Designing a minibinder against a bacterial pirin family protein

The target was a bacterial pirin family protein, with the sequence: MKSRGILKVVFAEVQDMGEIVAKQPLPSSQVDYLDPFILLHHAENEISEDFNLKHSGVAPHPHRGFAPVTFVFEGGVYHQDSRGNKGTVFTGGVQWMHAGMGIIHSERPAESGRQEIIQMWINSPAKNKMDQPTYFPLTAENTPQVLSDDQKVKLSVVSGDLLGKKGPVPTLTDINSAMIWADKGGSVFIPFSVKHNAFLYVLSGKVKIAGQQVDSQNMIVFDNNGDGIQLEILENTKALFMSGEPIDETIIAKGPFVVSKEIEIMEAYRDYRMGKMGILIEE

The starting minibinder was: RRLFEELMDAMFDALFELYDKEMDELYKDPGATEEDKEEVEEIFYRLFEALFEFYDRYFRFLR

Every structure and binding effect described here was a computational prediction, not a measurement.

The first variant carried F16Y, in helix 1 of the binder, where F16 packed against the target's M266, Y269 and R270. It was predicted to bind far more weakly than the starting design, which remained the current lead. No reliable pose emerged. The added hydroxyl may have been hard to accommodate in a close-fitting, largely nonpolar contact.

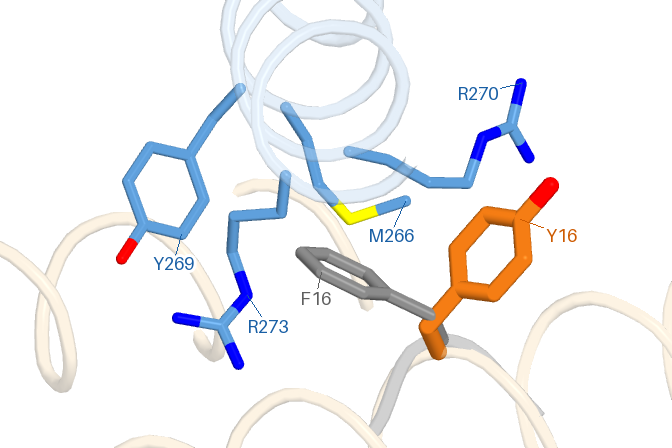
F16Y on the earlier pose near target M266, Y269, R270 and R273, with the old side chain gray, the new one orange and target residues blue. These views use one predicted model apiece and draw its polar contacts as dashes; the text counts only contacts that most of the models share.

Next came Y19I, replacing a helix 1 tyrosine that lay against target I263 and M266. Predicted binding was about the same, and the change was not kept. I19 touched only M266, and the pose shifted. Binder E41 lost its target contacts, while binder Y45 and Y55 gained packing that perhaps compensated.

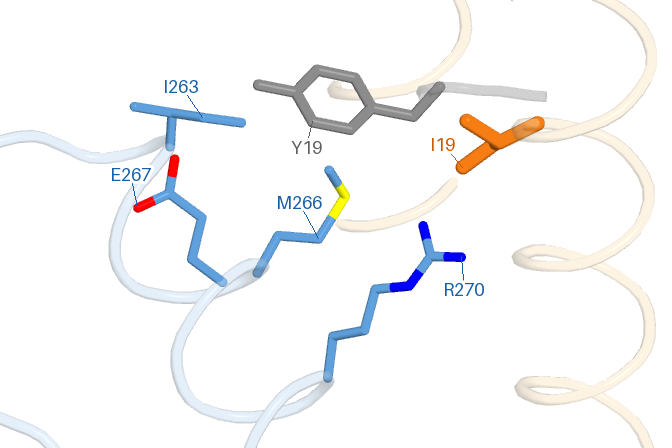
Y19I beside target I263, M266, E267 and R270.

R1D reversed the charge of the binder's first residue, which had no lasting contact with the target. This variant was expected to be a stronger binder and became the current lead. D1 made no steady contact either, so the interface did not explain the gain. An acidic residue may simply have suited the positive end of the helix dipole.

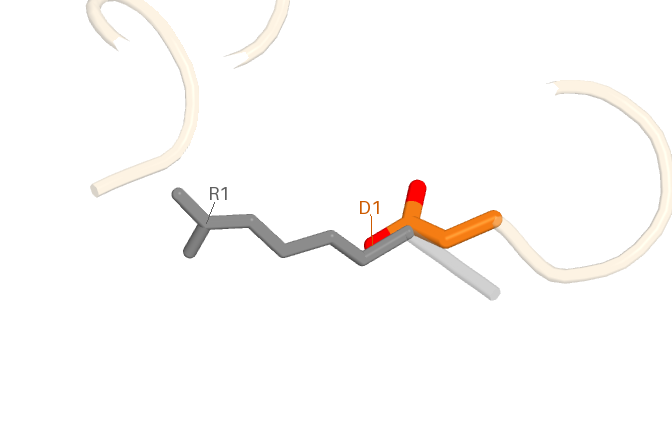
R1D, with no target residue close enough to show.

K21A shortened a helix 1 lysine that made no regular target contact. It left predicted binding essentially unchanged and was set aside. A21 also stayed clear of the target, consistent with a small role for this position, although binder F16 lost its packing on target Y269.

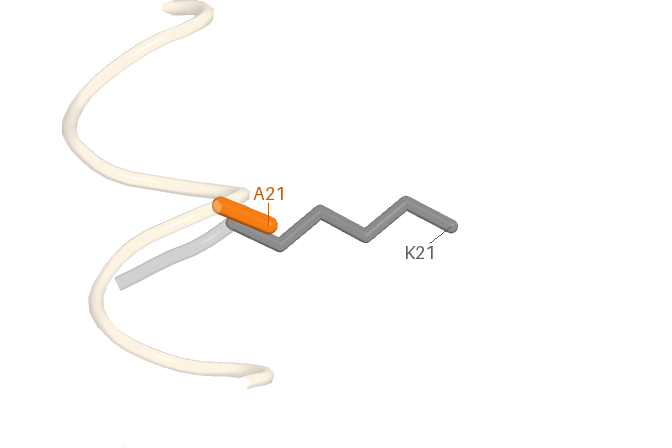
K21A, with no target residue in range.

Two helix 2 changes, F52W and E53D, were made together. F52 had packed on target Y269, and E53 had formed a salt bridge with target K254. The pair was predicted to bind more tightly, and both changes entered the current lead. W52 kept Y269 and also reached K254, G255, P256 and F257, while D53 preserved the salt bridge. Binder E49 lost its own bridge to K254, and binder Y19 a hydrogen bond to target E267. The broader indole ring offered a plausible explanation, but neither change was tested alone.

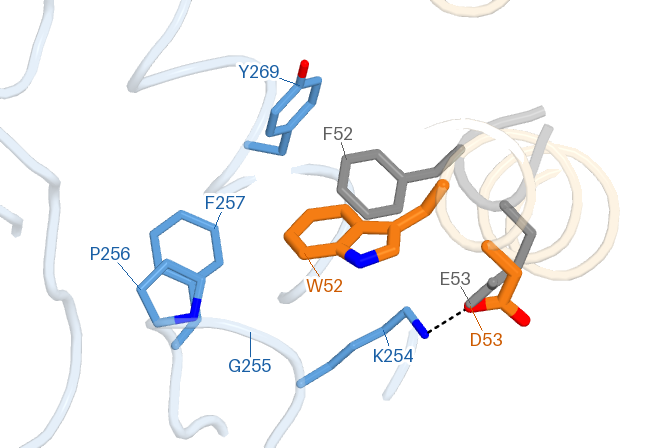
F52W and E53D with target K254, G255, P256, F257 and Y269.

In helix 1, M8L replaced a methionine that did not steadily touch the target. The result was expected to be a stronger binder and took over as the current lead. L8 made no steady contact, but the binder's tail did more: R60 engaged the target's D16 backbone and M17, and L62 packed on target P62. Binder D9 lost its hydrogen bond and salt bridge to target R273. Leucine may have acted indirectly, by adjusting the binder's own packing.

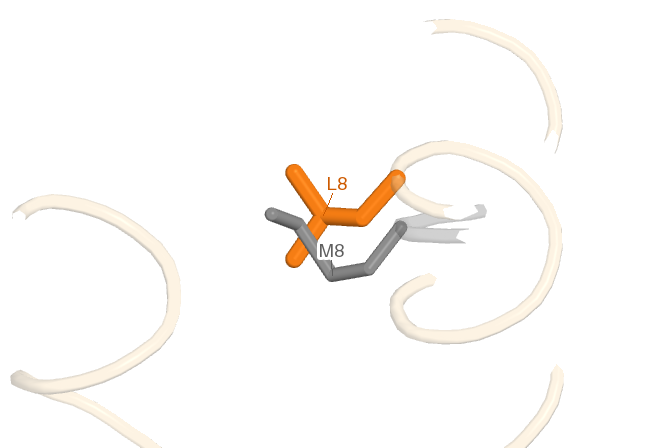
M8L, with no target residue near enough to draw.

F44A and E49I altered two helix 2 residues that only grazed the target, at M266 and K254 respectively. The variant was predicted to bind about as tightly as the current lead and was not adopted. A44 packed on M266 and I49 on K254, but losses elsewhere may have offset this, including the salt bridge from binder R46 to target E262 and the packing of W52 on target Y269.

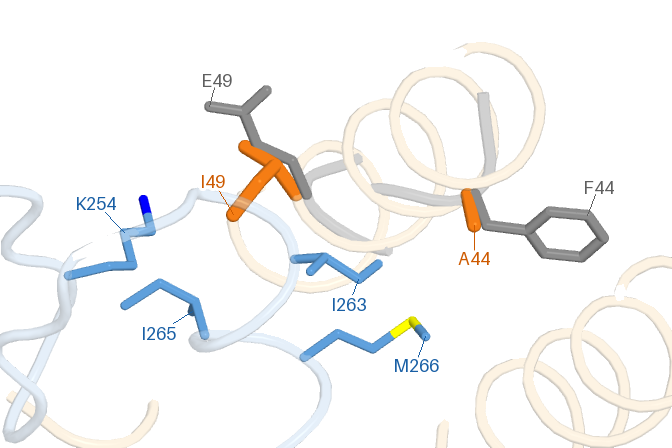
F44A and E49I near target K254, I263, I265 and M266.

E5R reversed a charge early in helix 1, at a position with no persistent target contact. Weaker binding was predicted, so E5 stayed. R5 found no partner, and in the binder's tail R60 lost its hold on target D16 and M17, while R63 lost a salt bridge to target E19. The link was unclear, though added positive charge near the start of a helix can be destabilizing.

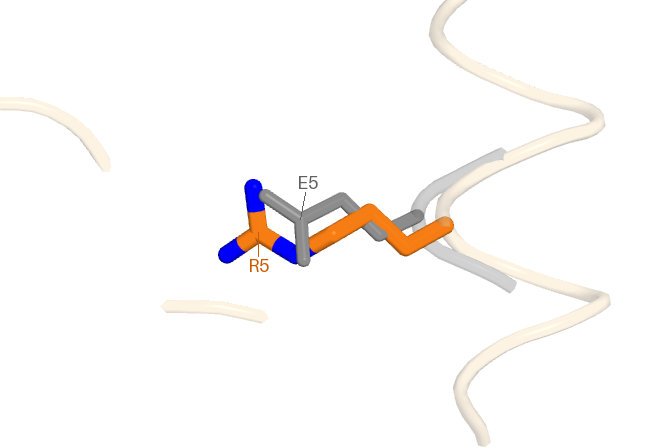
E5R, with no target residue within the view.

F48M changed a helix 2 residue that sat against target I265, M266 and Y269. This variant was expected to be a much weaker binder and was dropped. It could not be placed on the target with confidence. Methionine is hydrophobic, but its flexible chain probably could not replace a flat, rigid ring.

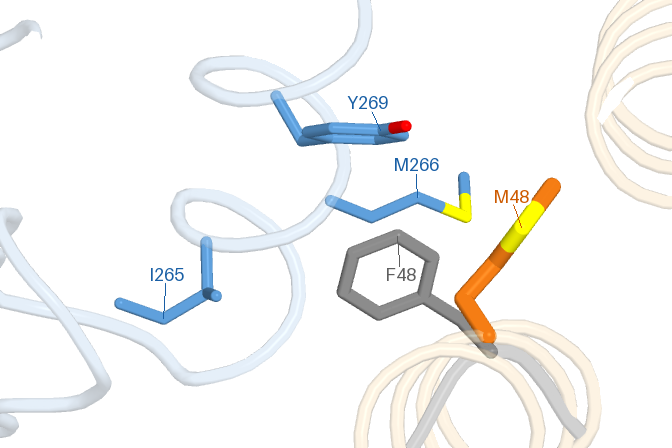
F48M on the earlier pose, with target I265, M266 and Y269.

The next variant combined F12D in helix 1 with E41N in helix 2. F12 had packed on target Y269, while E41 had paired with target K261 and touched I263. Predicted binding was far weaker, and both changes were discarded. D12 made a hydrogen bond to Y269 and a salt bridge to target R273, and N41 retained only I263. The pose shifted, taking binder F16 off target M266, and binder Y19 and Y45 off I263. The new polar bonds apparently did not repay the lost packing, though the two changes could not be separated.

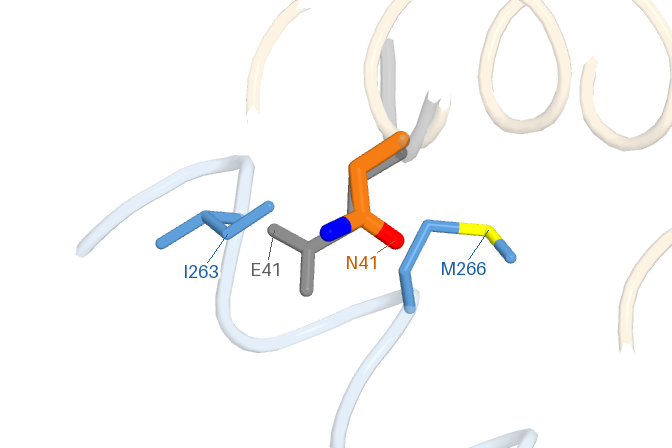
E41N near target I263 and M266, with the old binder laid onto the new pose.

In the binder's tail, F61L replaced a ring that rested on target Y269. The variant was predicted to bind more weakly, so F61 was retained. L61 made no steady contact, and its neighbors R60 and L62 lost contacts with target D16, M17 and P62. The ring probably helped hold the tail in place.

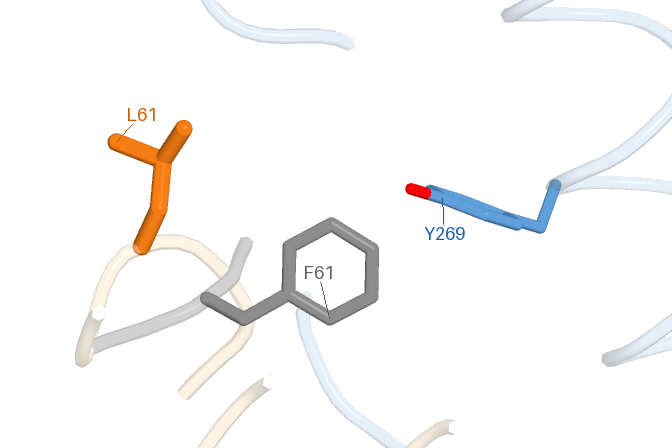
F61L beside target Y269.

F48L returned to the binder ring that covered target I265, M266 and Y269. A far weaker binder was expected, and the current lead stood. As with methionine, no dependable pose was found. Together, the two variants suggested that this site needed aromatic size and shape as well as hydrophobicity.

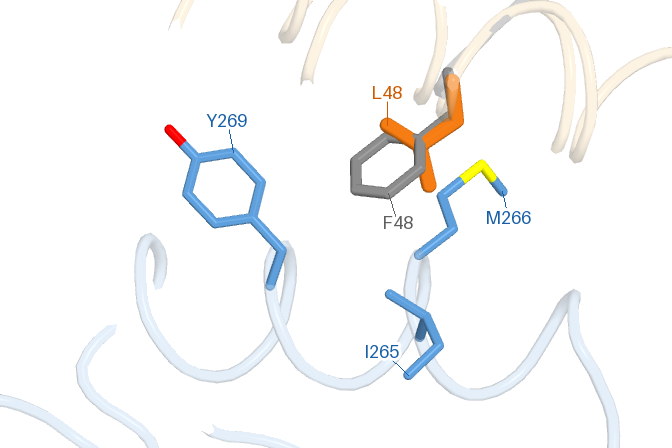
F48L on the earlier pose, with target I265, M266 and Y269.

E41D shortened the binder glutamate that paired with target K261 and packed on I263. The prediction showed little difference in binding, and the change was not carried forward. D41 still touched I263 but no longer bridged to K261, suggesting that this salt bridge contributed little.

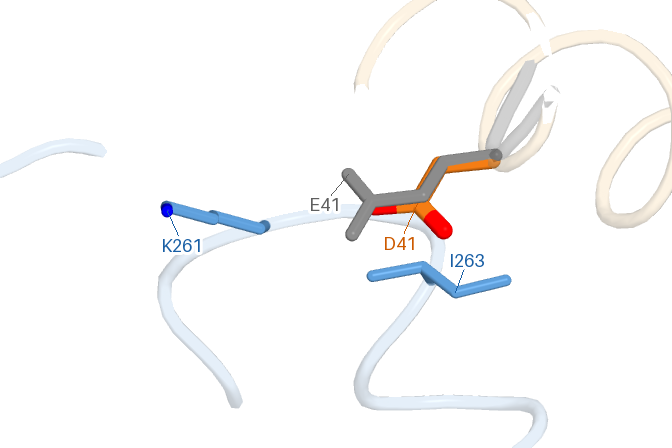
E41D with target K261 and I263.

E41D was then combined with Y19F, altering the binder residues that touched target K261, I263 and M266. This pair was predicted to bind much more weakly and was rejected. No convincing pose was obtained. Since E41D alone had been tolerated, Y19F or the combination was implicated. Loss of the hydroxyl was not a sufficient explanation, because isoleucine had been tolerated here in an earlier background.

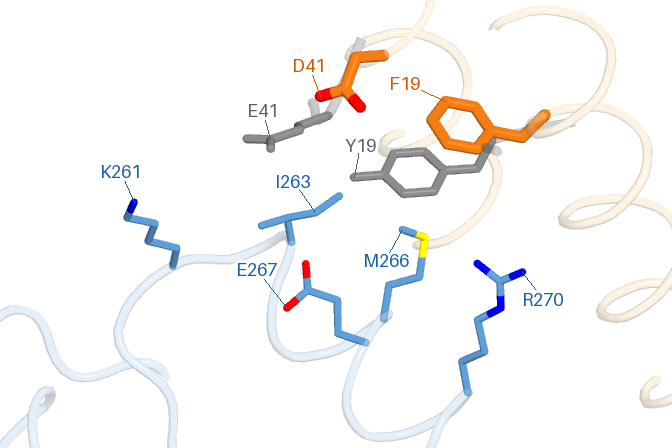
Y19F and E41D among target K261, I263, M266, E267 and R270.

Y19G and Y45F changed one tyrosine in each binder helix. Y19 had contacted target I263 and M266, and Y45 target E262, I263 and I265. The variant was expected to be a far weaker binder, and neither change was kept. Its position on the target was uncertain. Glycine removes side-chain packing and tends to destabilize helices, but the loss of the Y45 hydroxyl could also have mattered.

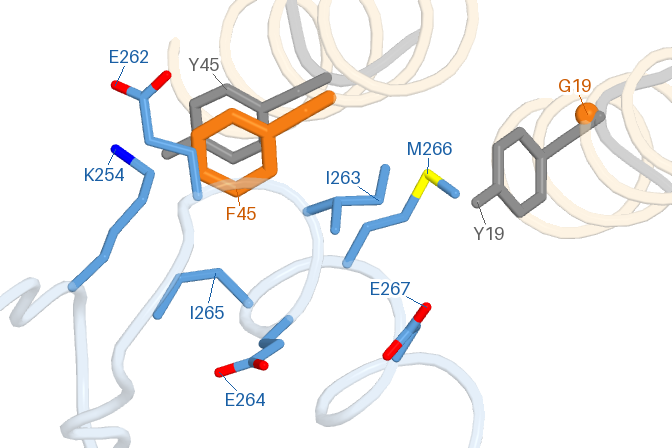
Y19G and Y45F on the earlier pose, near target K254 and E262 through E267.

D20N neutralized the helix 1 aspartate that formed a salt bridge with target R270. It was predicted to bind more weakly and was not retained. N20 made a hydrogen bond to R270, probably a poorer substitute for the charge pair. Other contacts also moved, with binder W52 leaving target P256 and binder R63 leaving target E19.

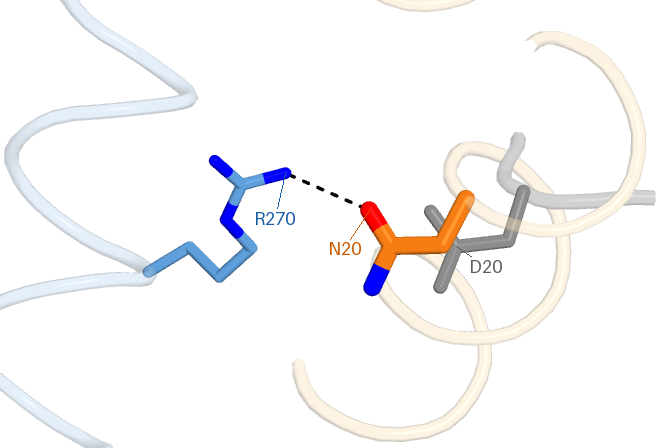
D20N beside target R270.

The best design therefore carried R1D, M8L, F52W and E53D. It had a confidently modelled interface and was predicted to bind far more tightly than the starting design. Its sequence was: DRLFEELLDAMFDALFELYDKEMDELYKDPGATEEDKEEVEEIFYRLFEALWDFYDRYFRFLR

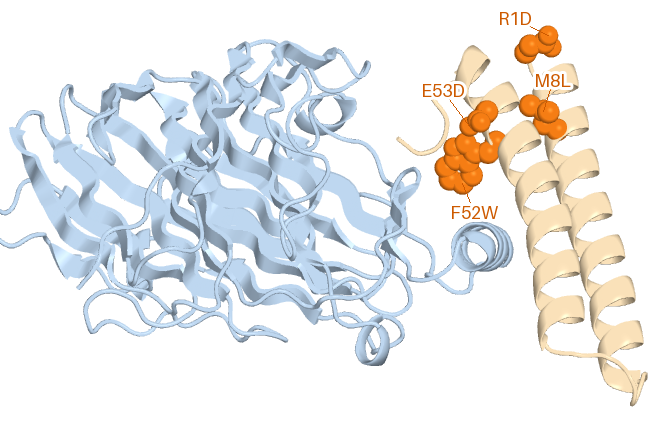
The final complex, with the target pale blue, the binder pale orange and the changed side chains as orange spheres.

Overall, the predictions favored aromatic packing on the target helix bearing I263, I265, M266 and Y269. Binder F16 and F48 were especially sensitive, with F12, Y19 and Y45 around them and F61 supporting the tail. Around this core, they favored an acid at binder position 20 facing target R270, and W52 with D53 against target K254 through F257. Binder D13 and R46 also paired with target R273 and E262, but were never varied. Away from the interface, D1 and L8 were preferred. The predictions argued against a hydroxyl on the ring at binder position 16, aliphatic replacements at 48 or 61, arginine at 5, and the paired changes tried at 12 and 41, 19 and 41, or 19 and 45.